The target was the acyl carrier protein of Aurantimonadaceae.

Target sequence: MLTSAVDAASAEARAVVGPKVRAAIADILGVAKFEVTDGASLTNDLGADSLDLVEIAIELEGQFDVVLDDETVERAASVKDFVDAVMTCLARRAS

Starting nanobody, numbered sequentially along the chain: QVQLVETGGGLVQAGGSLRLSCAASGNITSLWNLGWFRQAPGKQRELVAAILYDGKTRYADSVKGRFTISRDNTKGSVYLQMNSLKPEDTAVYYCAADLAPGRYDDEVYWGRGTQVTVSS

Predicted starting complex, target first:
């Protein structure tokens, strides 16, 4: 079944993408990388405002050569949301 | 490789003080930011304090004015002075460290934790 191979490839890609997304968020927000956990709230835990979210999105778009739509950025509540968004864009491009 | 070991936990009465220490071993020249987290039963692990490479500090609102983080870069150690302790501070306290930017290993390192119990 292709699902098992896709799941394994996605897990490997996430292991590469996740740290890069978290590092970008840490750099833009001026926090330690260890604070930037998947479940961390961008606003409540990490102190991001709406301009910071846009800045994060622009950085990730450049780093991964993807397009993150305005709705996705506007709805991003957690670090995981940005990781998932990048992963979704990369998966569409590979298909 | 970096290993982190916390010491200084224990039982203390409300209003009391404790000082936590975290010793790093291994390749300690690569340490960048250091911090303390805590986890109480049934709650998510939360940041208590961080001290960044450049000396900037961050504190959870619940501990501001009571806790002080500091570091000794020569020893690869980070400390948490906890004053005016409250029963709400009861938790397992974990040391955390990350590595300098641009290093191959982007992992975060955690200690095993030390129990702090504040009795009323």

All structures and outcomes here came from computational predictions of the interface, not from measurements.

The first mutant, with isoleucine in place of Gly35 and lysine in place of Arg58, showed a large loss in predicted affinity against the starting nanobody, which remained the baseline. Gly35 in CDR1 had grazed target Phe34, while Arg58 in CDR2 had rested against target Val31 and formed a salt bridge with Glu35. No reliable complex emerged. Lysine keeps the charge, so crowding of Phe34 by isoleucine was a plausible cause, though neither swap was tested alone.

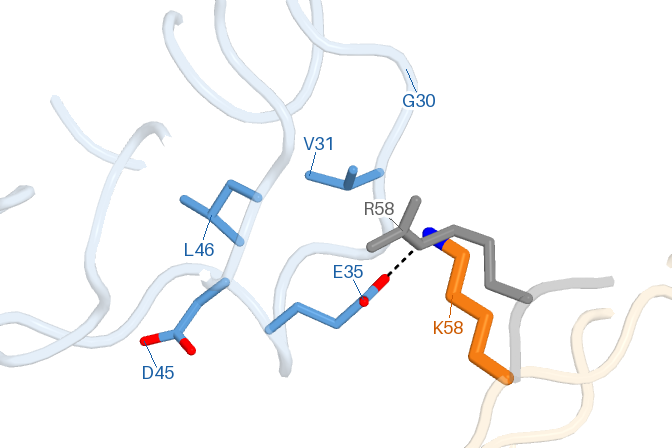
Lysine (orange) in place of Arg58 (gray), with target Val31, Glu35 and Asp45 (blue). These views use one predicted model apiece and draw its polar contacts as dashes; the discussion ignores those that don't recur across predictions.

The mutant with leucine in place of Ala96 and tryptophan in place of Val108 showed poorer predicted binding. Both original CDR3 residues had lain against target Phe34, and the mutant could not be placed with confidence. The larger side chains, although hydrophobic, may have filled space that the ring needed.

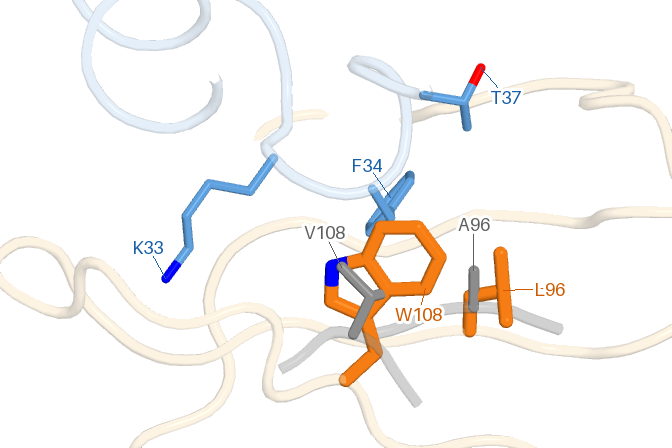
Leucine in place of Ala96 and tryptophan in place of Val108, with target Lys33, Phe34 and Thr37.

With glycine in place of Asn33 and isoleucine in place of Leu52, the modelled interaction was reinforced, and this became the baseline. Asn33 in CDR1 had pressed against target Ala32 and Phe34, which glycine only brushed. In CDR2, Leu52 had touched only target Ala32, whereas isoleucine also reached Gly30 and Val31. Binder Trp32 and Asp98 gained hydrogen bonds to the backbone of target Val31 and Phe34, respectively, and the Ala100 backbone gained one to target Lys33, although Arg58 stopped packing against target Glu35. Together the swaps may have let this target segment settle closer.

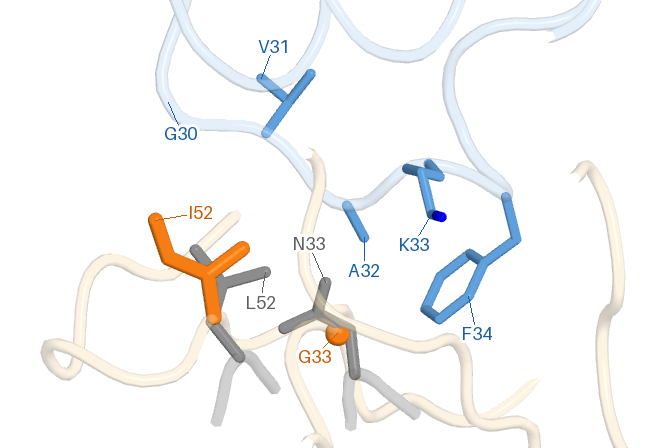
Glycine in place of Asn33 and isoleucine in place of Leu52, with target Gly30 through Phe34.

Glutamate in place of both Gly33 and Asp98 gave a large loss in computed affinity. Asp98 in CDR3 had leaned on target Lys33 and Phe34 and hydrogen-bonded to their backbone, with Gly33 close by. No dependable pose remained, perhaps because two long acidic side chains crowded the site and repelled each other.

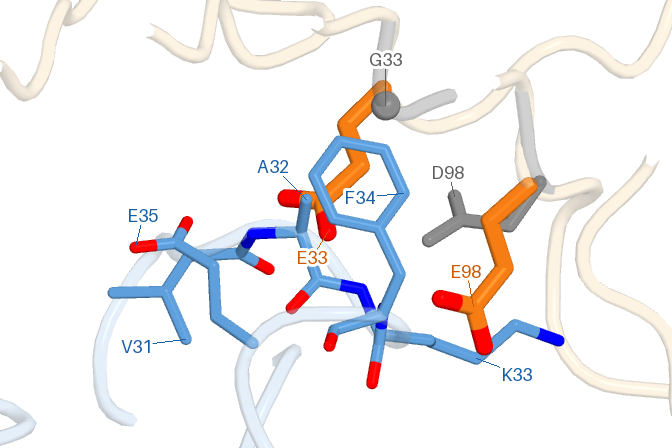
Glutamate in place of Gly33 and Asp98, overlaid on the baseline pose, with target Val31 through Glu35.

The mutant with glutamate in place of Asp98 and phenylalanine in place of Tyr104 was predicted to bind less well. Glutamate kept aspartate's contacts and added target Ala32, but phenylalanine lost the contact that tyrosine had made from CDR3 to target Lys20. Hydrogen bonds from Trp32 to target Val31 and from Leu99 to target Lys33 disappeared, as did packing between Pro101 and target Asp27, suggesting a disturbed fit.

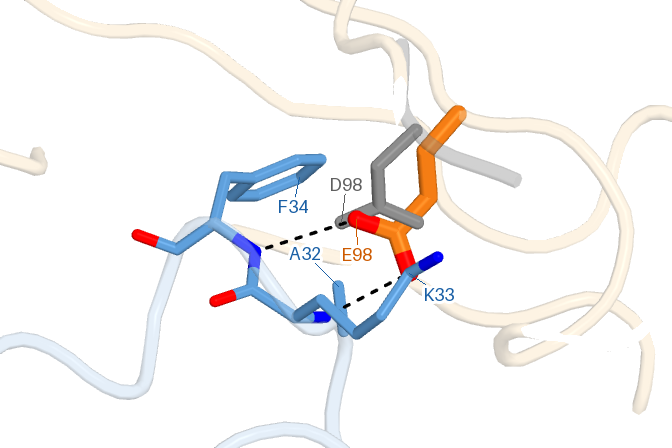
Glutamate in place of Asp98, with target Ala32, Lys33 and Phe34.

With glutamate in place of Asp98 and phenylalanine in place of Pro101, the predicted interaction was undermined. Glutamate behaved as before, while phenylalanine gave up proline's contact with target Asp27. Ala96 also left target Phe34, and Ala100 lost its hydrogen bond to target Lys33. Glutamate's extra length may have displaced CDR3, but it was always tested alongside another swap.

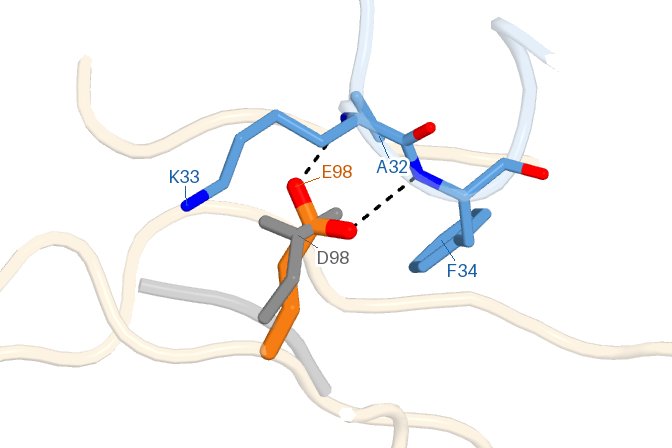
Glutamate in place of Asp98, beside target Ala32 through Phe34.

Leucine in place of both Arg58 and Tyr104 brought a steep drop in predicted affinity. In the baseline, Arg58 had touched target Val31, paired with Glu35 and hydrogen-bonded to the Asp45 backbone, while Tyr104 had met target Lys20. Leucine can make neither of arginine's polar contacts, which may explain why no convincing complex formed.

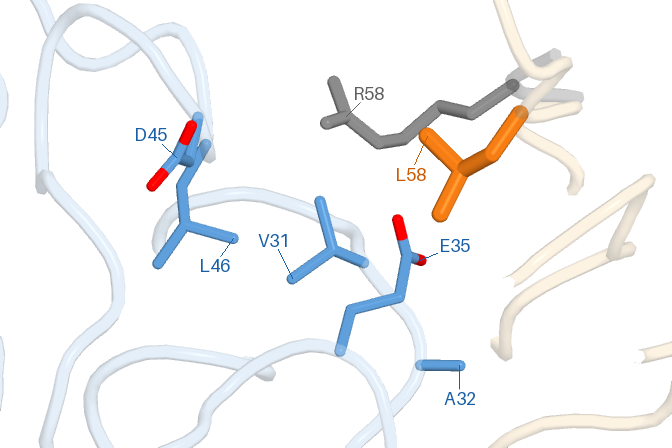
Leucine in place of Arg58, overlaid on the baseline pose, with target Val31, Glu35 and Asp45.

The mutant with leucine in place of Ala100 and threonine in place of Asp105 showed better predicted binding and became the baseline. Before and after, both CDR3 positions hydrogen-bonded to target Lys33 through their backbone, a contact that can survive a change of side chain. The contacts did not explain the gain.

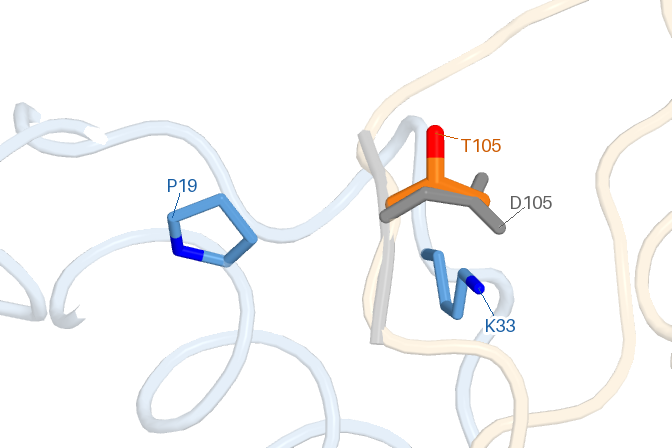
Threonine in place of Asp105, with target Pro19 and Lys33.

With methionine in place of Leu34 and proline in place of Tyr104, the computed interaction was strengthened, and both swaps joined the baseline. In CDR1, methionine only skimmed target Phe34, as leucine had. Tyr104 had by then lain against target Lys20 and Ala23, and proline kept only Lys20. Proline's rigidity may have steadied CDR3, though the contacts themselves offered no reason for the gain.

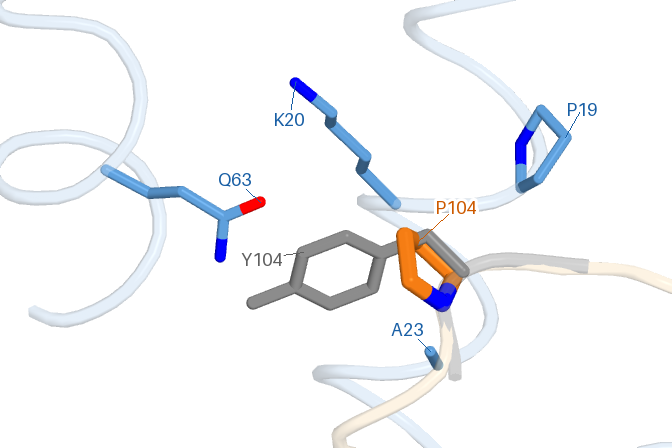
Proline in place of Tyr104, with target Pro19, Lys20 and Ala23.

Asparagine in place of both Pro101 and Arg103 left predicted affinity about the same, so the baseline was kept. Pro101 had rested on target Ala23 and Asp27, and the Arg103 backbone had hydrogen-bonded to target Lys33. Neither asparagine held a lasting contact. New packing by Trp32 against target Asp27, and by Leu100 against target Ala23 and Asp27, may have compensated.

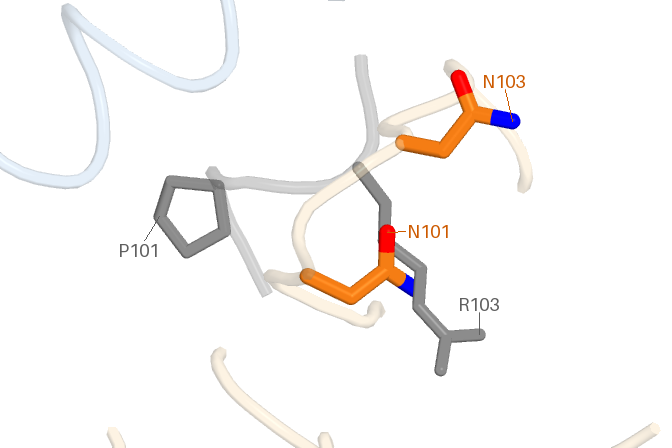
Asparagine in place of Pro101 and Arg103, with the baseline binder overlaid on the new pose and no target residue near enough to draw.

The mutant with lysine in place of Arg58 and isoleucine in place of Ala96 showed weaker modelled binding. Lysine kept the salt bridge to target Glu35 and the hydrogen bond to Asp45, but lost arginine's packing against Val31 and Leu46. Isoleucine still touched target Phe34, but binder Val108 no longer did. Either the loss of arginine's broad, flat tip or the added bulk beside the ring could have been responsible.

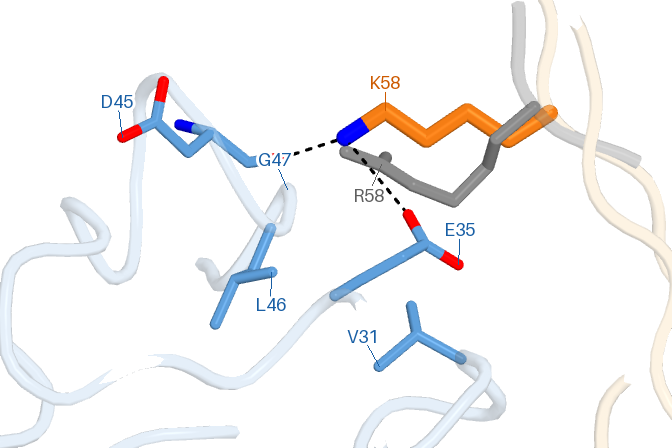
Lysine in place of Arg58, with target Val31, Glu35, Asp45 and Leu46.

With asparagine in place of Gly33 and tyrosine in place of Pro104, both starting residues, the predicted interaction was severely undermined. Asparagine again pressed on target Ala32 and Phe34, tyrosine failed to keep proline's contact with target Lys20, and the binder shifted. Trp32 lost its hold on target Val31 and Ala32, and Ile52 left target Gly30. Asp98 reached target Ala32, and the backbones of Gly102 and Arg103 hydrogen-bonded to target Asp27, but these additions apparently could not replace the earlier fit.

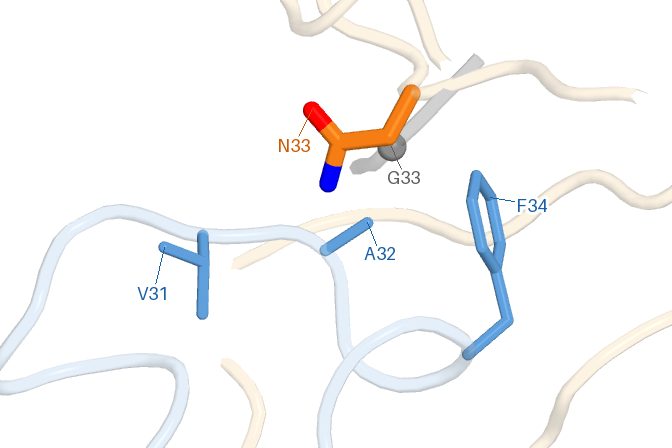
Asparagine in place of Gly33, with target Val31, Ala32 and Phe34.

Arginine in place of Gly35 and threonine in place of Pro104 produced a large loss in expected affinity. Glycine had sat at the edge of target Phe34 and proline against target Lys20, and the mutant had no trustworthy pose. Arginine may have forced bulk and charge into the ring's pocket, while threonine may have loosened CDR3.

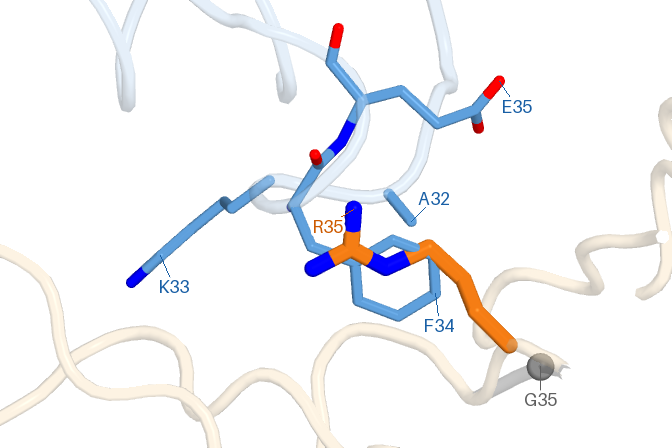
Arginine in place of Gly35, overlaid on the baseline pose, with target Ala32 through Glu35.

The mutant with threonine in place of Trp32 and leucine in place of Lys56 showed far poorer predicted binding. Trp32 in CDR1 had hydrogen-bonded to the backbone of target Val31 and covered Ala32. Lys56 in CDR2 had done likewise with target Leu29 and Gly30. The mutant's placement was uncertain, but threonine probably lacked the reach, and leucine's side chain cannot donate a hydrogen bond.

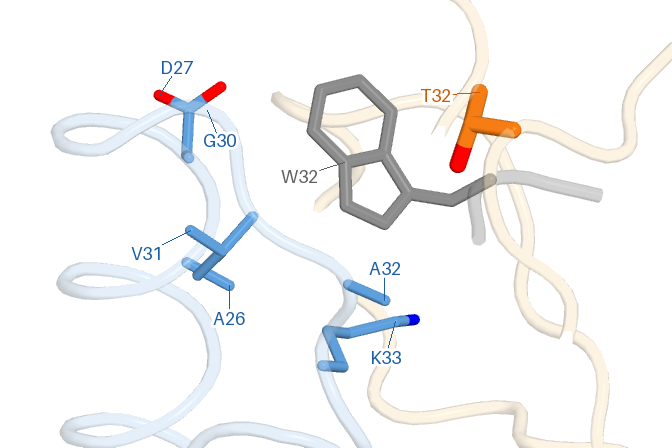
Threonine in place of Trp32, with target Asp27, Gly30, Val31 and Ala32.

With leucine in place of Gly35 and valine in place of Ile52, the modelled interaction was greatly weakened. No reliable complex was found. Leucine may have obstructed target Phe34 where glycine had left room, and the shorter valine may have covered less of target Gly30, Val31 and Ala32.

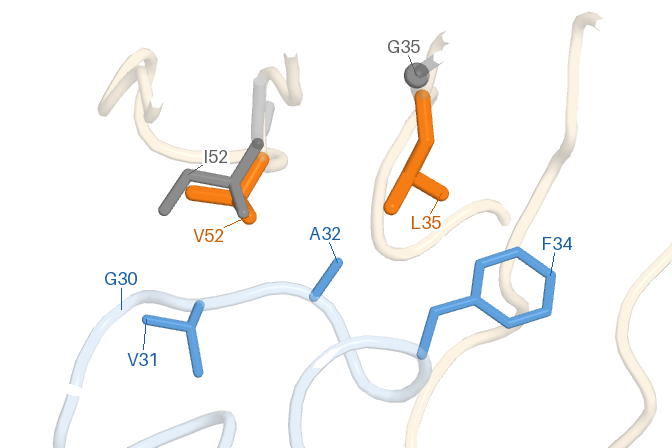
Leucine in place of Gly35 and valine in place of Ile52, with target Gly30, Val31, Ala32 and Phe34.

Glutamine in place of Ile52 and tyrosine in place of Asp106 caused a sharp fall in computed affinity. Ile52 had lined target Gly30 through Ala32, while Asp106 in CDR3 had touched target Pro19 and formed a salt bridge with Arg22. The mutant found no settled pose, plausibly because one swap made a hydrophobic contact polar and the other removed a complementary charge.

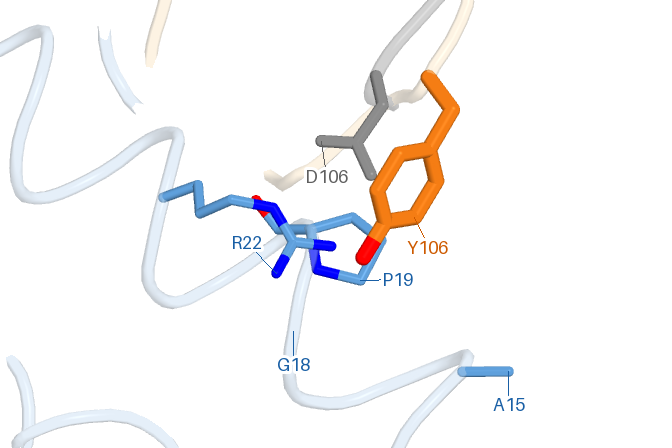
Tyrosine in place of Asp106, overlaid on the baseline pose, with target Pro19 and Arg22.

The best design carried Gly33, Met34, Ile52, Leu100, Pro104 and Thr105. It was predicted to bind far better than the starting nanobody, through a confidently modelled interface.

Final sequence: QVQLVETGGGLVQAGGSLRLSCAASGNITSLWGMGWFRQAPGKQRELVAAIIYDGKTRYADSVKGRFTISRDNTKGSVYLQMNSLKPEDTAVYYCAADLLPGRPTDEVYWGRGTQVTVSS

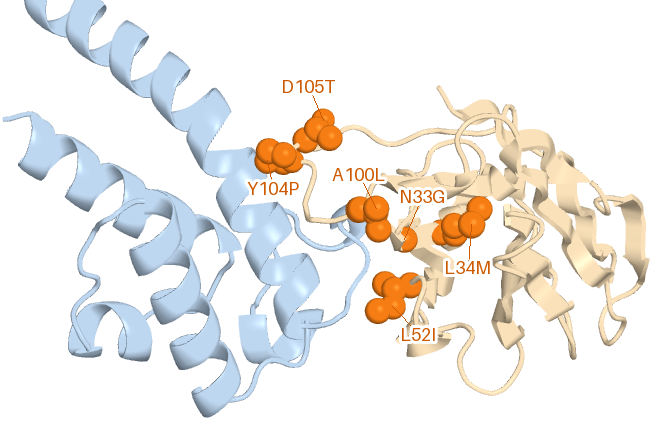
The final complex, with the target pale blue, the binder pale orange and side chains that differ from the start as orange spheres.

Overall, the predictions favored a roomy, hydrophobic pocket for target Phe34, lined by binder Phe37, Leu47, Ala50, Ala96 and Val108, with glycines at binder positions 33 and 35. Along target Leu29 to Ala32, they favored hydrogen-bond donors with reach at Trp32 and Lys56, and a branched hydrophobic side chain at Ile52. Binder Arg58 and Asp106 supplied opposite charges for target Glu35 and Arg22. The short Asp98 held the backbone of target Lys33 and Phe34, while the backbone of CDR3, with proline at 104, gathered around that lysine. Binder positions 101 and 103 tolerated asparagine. With the caveat that all swaps came in pairs, the predictions disfavored adding bulk around target Phe34, lengthening Asp98, and removing the binder's charged or hydrogen-bonding anchors.